# Designing a nanobody against a DUF3305 protein

How does a binder grip a surface that is both greasy and negatively charged? This site on a DUF3305 domain-containing protein from Pseudomonadota mixes tryptophans and other hydrophobic residues with aspartates and glutamates. Covering the greasy groups is favorable, but any polar group that loses its water needs a new partner.

Target sequence: MKDRFPVSVIIERRSYPDKAWMLDSWSALGVLPAEEKSTGVSCTSIYQCDSSEQFLFEGYCIELFDDDAESYYANLTGRQPGVFVVCEQEEEDDSLHPLLVTVSYDEMASYIEVDTPVFDLPIPPPVYEWVEGWVLENYQPQKKHKRVRKEWADETWKPLRRPVGR

Starting nanobody (VHH): QVQLVESGGGLVQAGGSLRLSCAASGITFSYYNMGWYRQAPGKERELVAGINNFGTKTYYADSVKGRFTISRDNAKNTVYLQMNSLKPEDTAVYYCAAFPVYGNYGDYWGQGTQVTVSS

Predicted complex (target, then binder):
Amino acid sequence: MKDRFPVSVIIERRSYPDKAWMLDSWSALGVLPAEEKSTGVSCTSIYQCDSSEQFLFEGYCIELFDDDAESYYANLTGRQPGVFVVCEQEEEDDSLHPLLVTVSYDEMASYIEVDTPVFDLPIPPPVYEWVEGWVLENYQPQKKHKRVRKEWADETWKPLRRPVGR
Amino acid sequence: QVQLVESGGGLVQAGGSLRLSCAASGITFSYYNMGWYRQAPGKERELVAGINNFGTKTYYADSVKGRFTISRDNAKNTVYLQMNSLKPEDTAVYYCAAFPVYGNYGDYWGQGTQVTVSS
């Protein structure tokens, strides 16, 4: 019943040397297909310069659940299909790491509602194909034809609002 | 629609105290490190104090260390600067600034509040 897709996540820390007191900012750069790992998560520094450091996070999987199939369908058929990296910032050293990677709008929205940082990234083609195949096997969208379509402009599914600059 | 609004500035005698406030709206406040900057006439804007988004780490310019205290109340979306033992050299426009922890957000600045310390 559960399907899994192993992924890695690239996280960038950007430093601002001319703002002497701090202030690193964090971004997710990408989600990459990966090989299954037998152990837990890991983090490796893969690039560093004066203003930036990039980290490869390994050991994550995207998981699909039957009761979320409508959310996956909505994502794939939306304007910009996405993959969502839910993160946690550590209080001790301000570092950021992924908690999970999902393609569910509903799961993403539940984290945003409690101010957990989420990065919305373009879905990688292999992940898109995998989710699409799974949805075709596990979801039958209910399209009701009782109403004339041209009159439903005000009753629309609304995806999560994007941050400014996306 | 993002606004940072400073208040609490004014005229004070040397040795006195002021407390500045900066109320933020239109942002997720806990995503931002906050700073107080000041600019005196004919001088460059300088960092006075900074506080991380958790409120657990602070920075102070050497010229104000021991006299000024930055704090934040994330429930009220507000950052504070308590200024004690004020000197005429502290006379400046004080600006609140918000710097994001997450890279797809922009920096924001307030319009400033005047602090004048008479001798």
């Amino acid at each position: 019943m559960k399907d899994r897709f192993p992924v890695s996540v690239i996280i960038e820390r950007r430093s601002y040397p001319d703002k002497a007191w701090m202030l690193d900012s964090w971004s997710a750069l990408g989600v990459l297909p990966a090989e299954e790992k037998s152990t837990g998560v890991s983090c490796t520094s893969i690039y560093q310069c004066d203003s930036s450091e990039q980290f490869l996070f390994e050991g994550y999987c995207i998981e699909l659940f039957d009761d979320d199939a409508e959310s996956y369908y909505a994502n794939l058929t939306g304007r910009q299909p996405g993959v969502f990296v839910v993160c946690e910032q550590e209080e001790e050293d301000d570092s950021l790491h992924p908690l999970l990677v999902t393609v569910s709008y509903d799961e993403m929205a539940s984290y945003i509602e409690v101010d957990t940082p989420v990065f919305d990234l373009p879905i990688p083609p292999p992940v898109y194909e995998w989710v699409e195949g799974w949805v075709l096997e596990n979801y039958q969208p209910q399209k009701k034809h009782k109403r004339v379509r041209k009159e439903w402009a005000d009753e629309t599914w609304k995806p999560l609002r994007r941050p400014v600059g996306r | 629609q993002v606004q940072l609004v400073e208040s609490g500035g004014g005229l004070v005698q040397a040795g006195g105290s002021l407390r500045l406030s900066c109320a933020a709206s239109g942002i997720t406040f806990s995503y931002y490190n906050m700073g107080w900057y000041r600019q005196a006439p004919g001088k460059e804007r300088e960092l006075v104090a900074g506080i991380n988004n958790f409120g657990t780490k602070t920075y102070y310019a050497d010229s104000v260390k021991g006299r000024f205290t930055i704090s934040r109340d994330n429930a009220k979306n507000t950052v504070y600067l308590q200024m004690n033992s004020l000197k005429p050299e502290d006379t400046a426009v004080y600006y609140c600034a918000a710097f994001p922890v997450y890279g797809n957000y922009g920096d924001y600045w307030g319009q400033g509040t005047q602090v004048t310390v008479s001798s």

All structures and outcomes here come from computer prediction of the interface, not from measurement. Residues are numbered sequentially along each chain, not by an antibody scheme. Each variant makes one substitution in the running best and is compared with it.

## 1. N33Y

The binder's N33, in CDR1, rests against target W21 and L23. Say we engineer N33Y into the binder: gain, loss, or no real change in predicted binding?

Prediction: Gain. This variant becomes the running best.

Y33 keeps those contacts, reaches target D24 and hydrogen bonds to its backbone. The binder's framework Y37 also gains a hydrogen bond to target W21. Tyrosine probably suits this loop by offering both a broad ring and a polar tip.

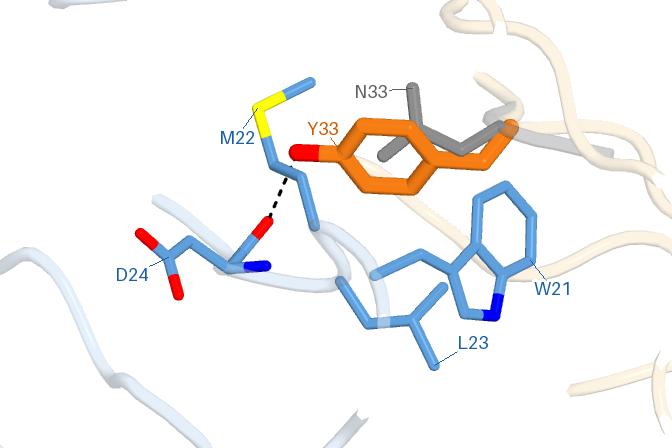
N33Y beside target W21, M22, L23 and D24, with the old side chain gray, the new one orange and the target's residues blue. In every panel, a dashed line is a polar contact in that particular model; the description keeps to bonds found in a majority of the models.

## 2. Y31N

Also in CDR1, Y31 lies against target D115 and P117 and hydrogen bonds to the T116 backbone. Does Y31N leave predicted binding unchanged?

Prediction: No, binding goes down. Y31 stays.

N31 only grazes D115, and the binder's T28, Y33 and Y37 lose contacts too, although its Y102 gains one with target W26. Asparagine seems too small to cover P117 and reach the nearby backbone.

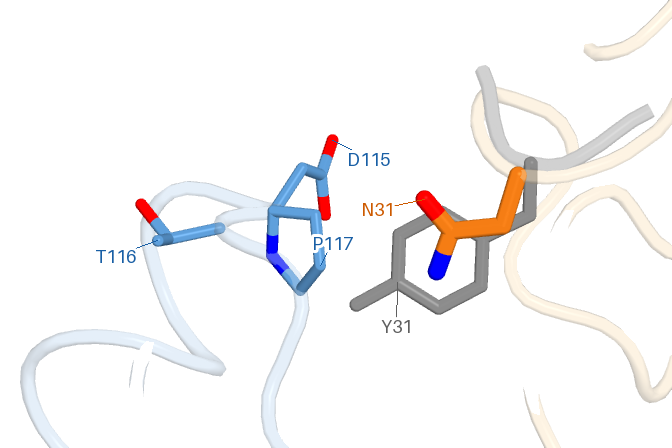
Y31N with target D115, T116 and P117.

## 3. G103A

In CDR3, G103 uses its backbone to hydrogen bond with target S27 and the backbone of W26. Would G103A be expected to hurt how this binder sticks?

Prediction: No, likely no real effect. G103 stays.

A103 loses the S27 bond but keeps the pairing with W26. That pairing needs no side chain, which may explain why a methyl group matters so little.

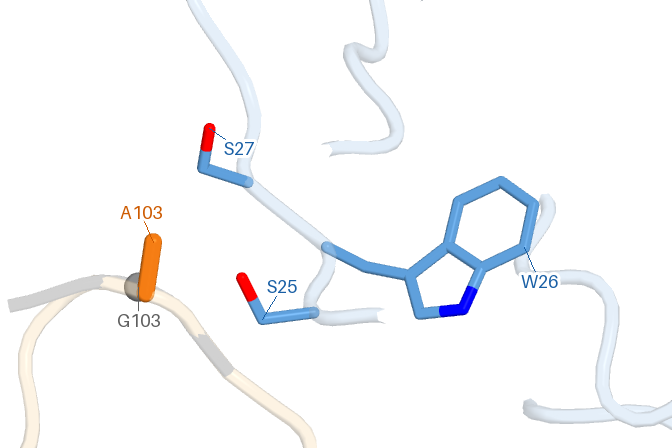
G103A with target S25, W26 and S27.

## 4. N53T

The binder's N53, in CDR2, hydrogen bonds to target Q89. Tell me if N53T compromises binding in the model.

Prediction: Yes, binding is compromised. N53 stays.

T53 still bonds to Q89, but the binder's Y31, Y33 and F54 lose their respective contacts with target D115, D24 and E90. The branched threonine may hold that bond in a geometry that suits the surrounding loops less well.

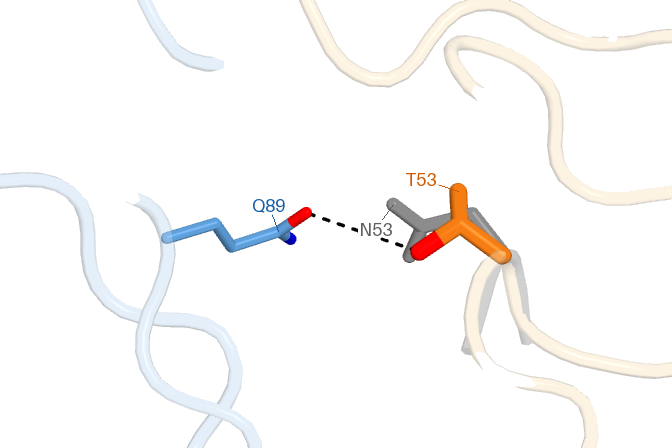
N53T with target Q89.

## 5. G50Y

G50, in CDR2, only brushes target W21. For the G50Y variant, indicate the direction of any predicted change in binding.

Prediction: Downward, and steeply. G50 stays.

Y50 contacts W21 and L23 and hydrogen bonds to the W21 backbone. However, the binder's Y33 and F99 lose touch with W21, and Y37 trades its hydrogen bond for simple contact. The glycine probably leaves room that the target's tryptophan needs.

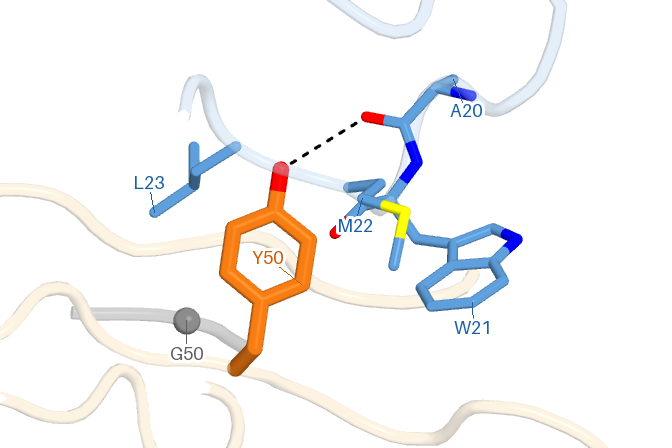
G50Y with target A20, W21, M22 and L23.

## 6. Y33H

The binder's Y33 covers target W21, L23 and D24 and bonds to the D24 backbone. Is Y33H likely to make the binder stickier?

Prediction: No, likely unchanged. Y33 stays.

H33 gives up close contact with W21 and the packing against D24, yet retains L23 and the backbone bond. Other contacts shift in both directions. A smaller ring that still makes this bond appears to be enough.

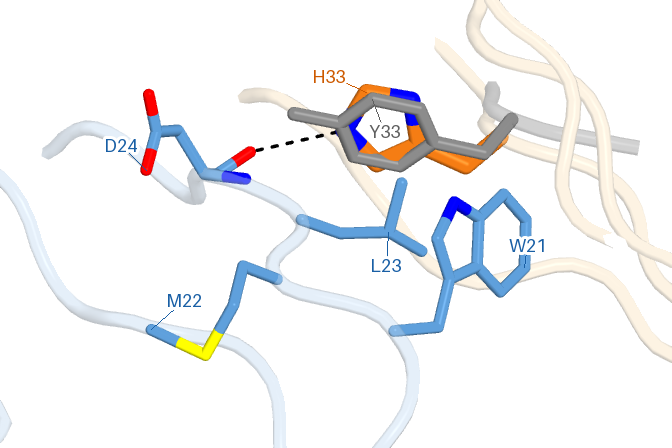
Y33H with target W21, M22, L23 and D24.

## 7. Y31H

The binder's Y31 meets target D115, P117 and the T116 backbone. Say we swap in histidine, Y31H: gain, loss, or no real change in predicted binding?

Prediction: Gain. The running best now carries N33Y/Y31H.

H31 stays against P117 and hydrogen bonds to the D115 backbone instead. The binder's L47 gains contact with target A20, and its Y102 with Q89. Histidine keeps the ring that asparagine lacks, and may fit more snugly than tyrosine.

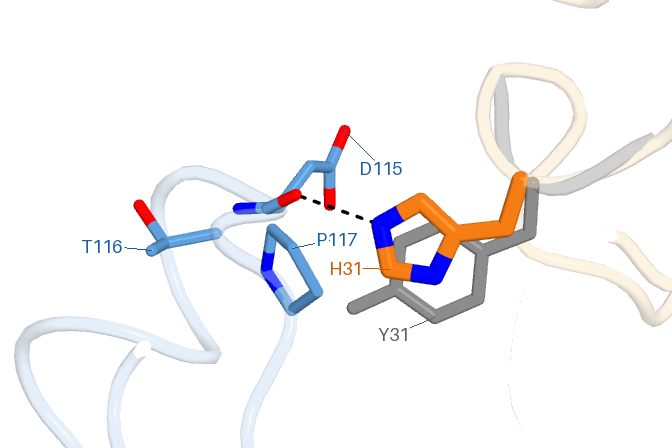
Y31H with target D115, T116 and P117.

## 8. I51L

I51, in CDR2, has only glancing contact with target W21. Does I51L leave predicted binding unchanged?

Prediction: Yes, essentially unchanged. I51 stays.

L51 is just as peripheral. Exchanging similar hydrophobic side chains here probably changes little that the target meets.

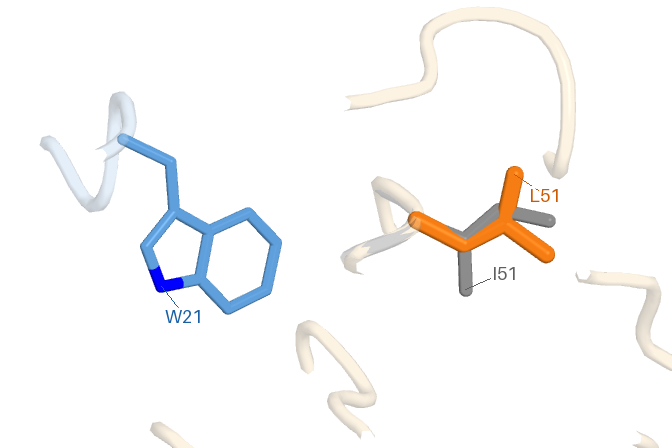
I51L with target W21.

## 9. T56Q

In the running best, CDR2's T56 just skims target E91. Would T56Q be expected to hurt binding?

Prediction: No, likely no real effect. T56 stays.

Q56 adds a hydrogen bond to the E91 backbone. At the edge of an interface, such a bond may merely replace one with water.

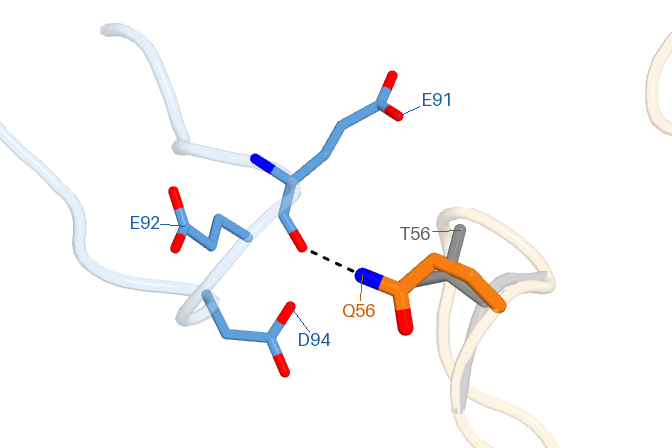
T56Q with target E91, E92 and D94.

## 10. Y33E

The binder's Y33 spans target W21, L23 and D24, bonding to the D24 backbone. Tell me if Y33E compromises modelled binding.

Prediction: Yes, it does. Y33 stays.

E33 still touches W21 and L23, but loses D24 and bonds to the L23 backbone instead. The binder's Y37 loses its bond to W21. Losing the ring is a likely cost, and a negative charge near D24 may add to it.

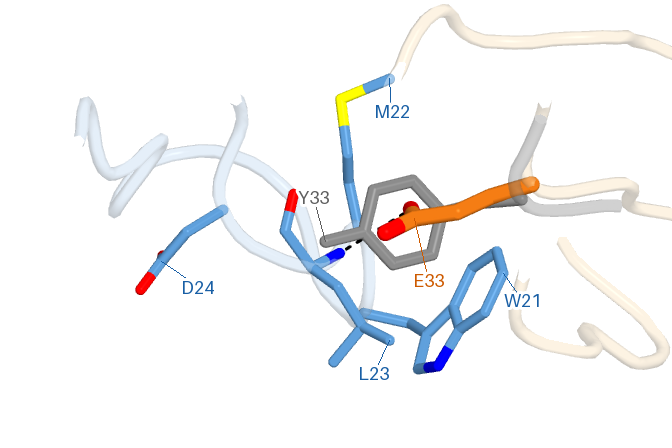
Y33E with target W21, M22, L23 and D24.

## 11. N53D

The binder's N53 offers a neutral amide to target Q89. For the N53D variant, which way does predicted binding move, if at all?

Prediction: Downward, by a large margin. N53 stays.

D53 loses the Q89 bond and sits near target D94, while the binder's T28, H31 and F54 shed contacts. Aspartate has nearly asparagine's shape, so charge repulsion and the missing hydrogen-bond donor are the likely causes.

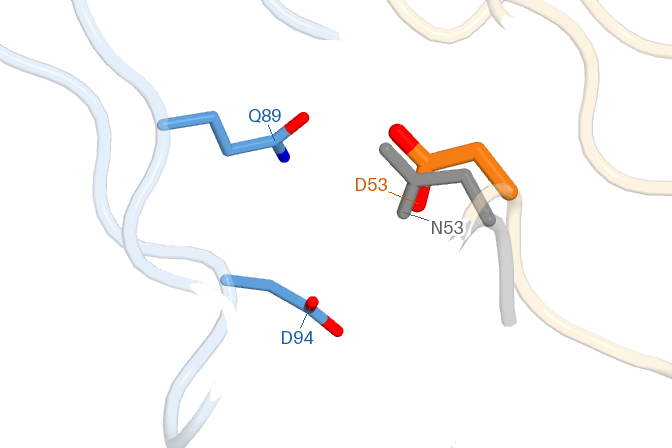
N53D with target Q89 and D94.

## 12. Y33Q

The binder's Y33 lays its ring along target W21 and L23 and bonds to the D24 backbone. Is Y33Q likely to make the binder stickier?

Prediction: No, likely less sticky. Y33 stays.

Q33 touches W21, M22 and L23, but like glutamate it bonds to the L23 backbone, and the binder's Y37 loses its bond to W21. Since glutamine is neutral, charge alone cannot explain both results. The favored residues here, tyrosine and histidine, share a ring and a bond to D24.

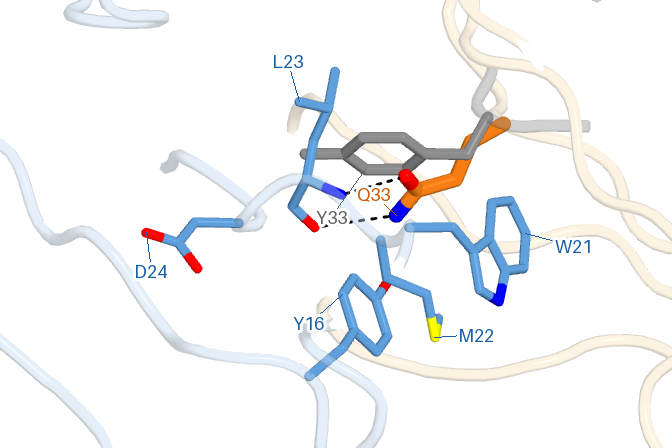
Y33Q with target Y16, W21, M22, L23 and D24.

## 13. Y102N

In CDR3, Y102 nestles against target Q89, L96, P117 and F119 and hydrogen bonds to Q89. Say we introduce Y102N: gain, loss, or no real change in predicted binding?

Prediction: A large loss. Y102 stays.

Of those partners N102 keeps only F119, adding a bond to the target's V118 backbone. A small polar side chain probably leaves this hydrophobic patch poorly covered.

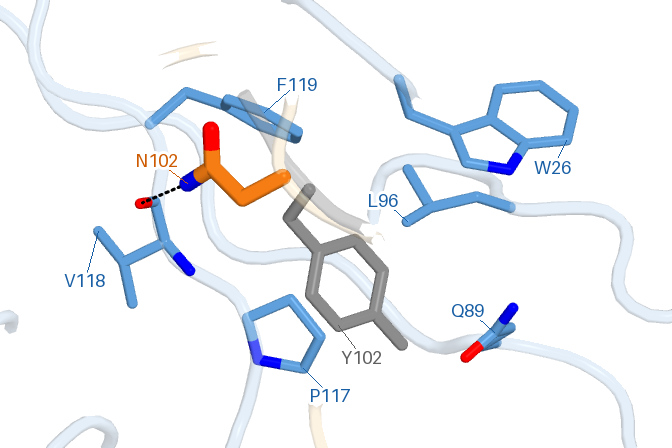
Y102N with target W26, Q89, L96, P117, V118 and F119.

## 14. Y102L

The binder's Y102 bridges target Q89 and the L96, P117 and F119 patch. Does Y102L leave predicted binding unchanged?

Prediction: No, binding goes down. Y102 stays.

L102 holds P117 and F119 but misses L96 and Q89. The predicted loss is smaller than with asparagine, suggesting that hydrophobic bulk does part of the job, while tyrosine's reach and hydroxyl do the rest.

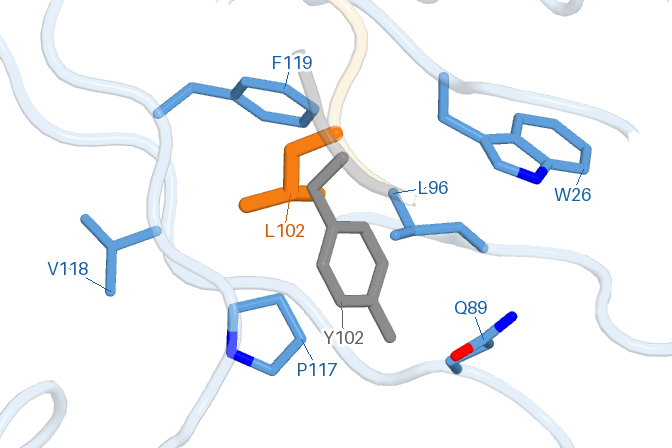
Y102L with target W26, Q89, L96, P117, V118 and F119.

## 15. G103Q

The binder's G103 pairs backbone to backbone with target W26. Would G103Q be expected to hurt binding?

Prediction: No, likely no real effect. G103 stays.

Q103 keeps the pairing, lies along S25, W26 and S27, and hydrogen bonds to S27 and the S25 backbone. The binder's Y102 loses some contact with target Q89. As with alanine, the preserved backbone bond seems to matter more than the side chain.

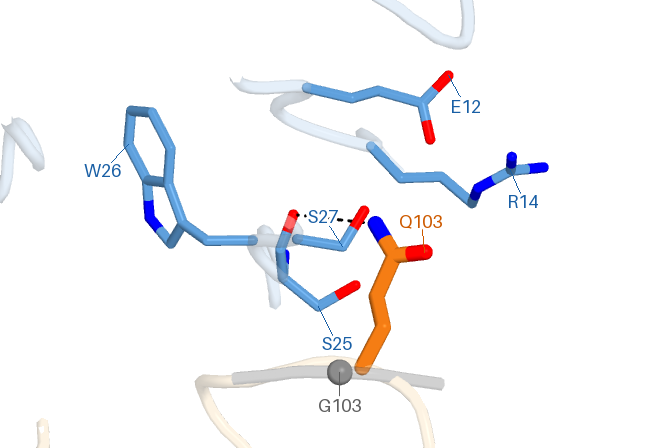
G103Q with target E12, R14, S25, W26 and S27.

## 16. V101H

V101, in CDR3, also hydrogen bonds through its backbone to that of target W26. Tell me if V101H compromises modelled binding.

Prediction: Yes, severely. V101 stays.

H101 keeps that bond, touches W26, Q89, D94 and L96, and bonds to Q89 and the D94 backbone. But CDR1 is disturbed: T28 leaves target D115, H31 leaves P117, and Y33 trades its D24 bond for one to D94. The larger side chain probably wedges the binder out of its better fit.

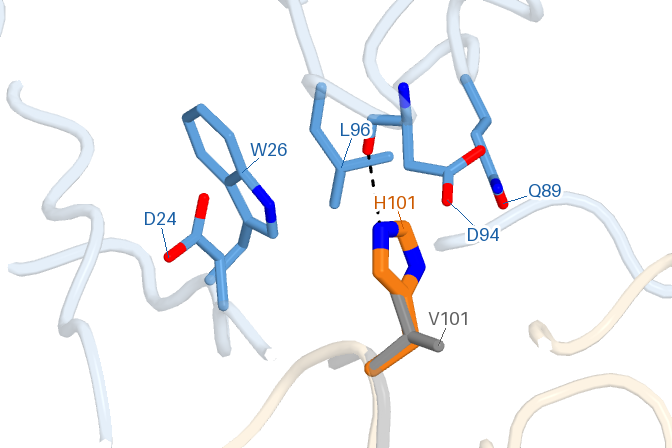
V101H with target D24, W26, Q89, D94 and L96.

## 17. P100H

P100, in CDR3, makes only faint contact with target S25. Is P100H likely to make the binder stickier?

Prediction: No, likely far less sticky. P100 stays.

H100 is equally remote from the target, so its own contacts do not explain the result. The binder's H31 loses target P117, and its Y37 loses the bond to W21. Proline may be holding CDR3 in shape.

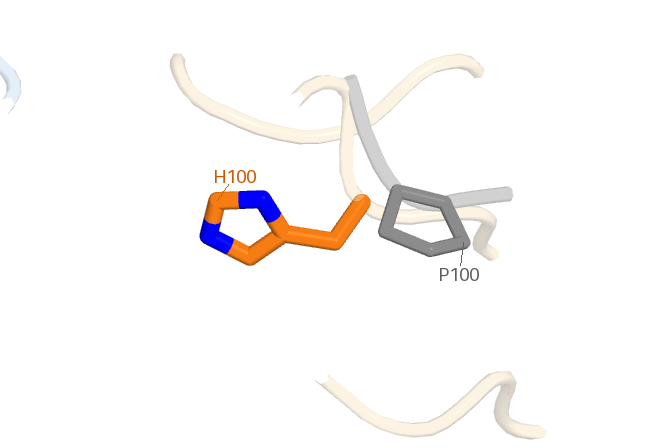
Close-up of P100H, with no target residue near enough to be drawn.

## The resulting design

The best design overall is variant 7, N33Y/Y31H. Its predicted binding is far better than the starting nanobody's, and its interface is modelled with confidence.

Final sequence: QVQLVESGGGLVQAGGSLRLSCAASGITFSHYYMGWYRQAPGKERELVAGINNFGTKTYYADSVKGRFTISRDNAKNTVYLQMNSLKPEDTAVYYCAAFPVYGNYGDYWGQGTQVTVSS

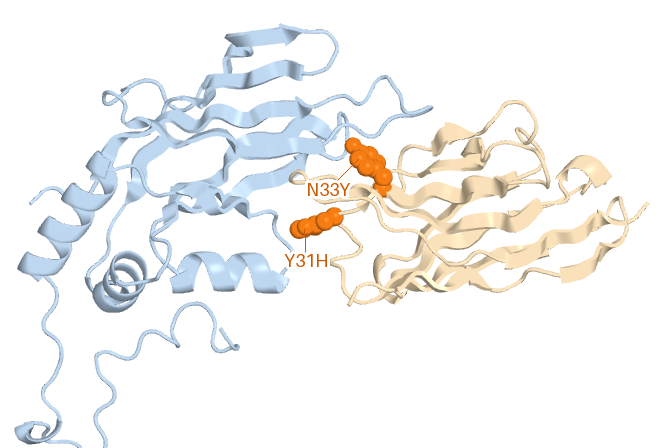
The whole final complex, with the target pale blue, the binder pale orange and the side chains that differ from the start as orange spheres.

## What this target wants

The predictions favor rings that can also hydrogen bond. At binder position 33, tyrosine or histidine reaches the target's D24 backbone. At 31, histidine does best against target D115 and P117. At 102, tyrosine covers target L96, P117 and F119 while bonding to Q89.

They also favor leaving room for target W21, which the binder's Y33, Y37, L47, Y59 and F99 surround, by keeping glycine at 50. In CDR3, proline at 100 and compact valine at 101 are preferred, with the backbones of 101 and 103 paired to target W26. Along the acidic stretch, the binder's neutral N53 bonds to Q89, F54 lies against Q89 through E91, and K57 forms a salt bridge with D94; the last two are untested by substitution.

Positions 51, 56 and 103 tolerate the changes tried, without predicted gain. The predictions argue against acids at 33 and 53, threonine at 53, ringless side chains at 31, 33 and 102, and added bulk at 50 or 101, where new contacts come at the expense of established ones.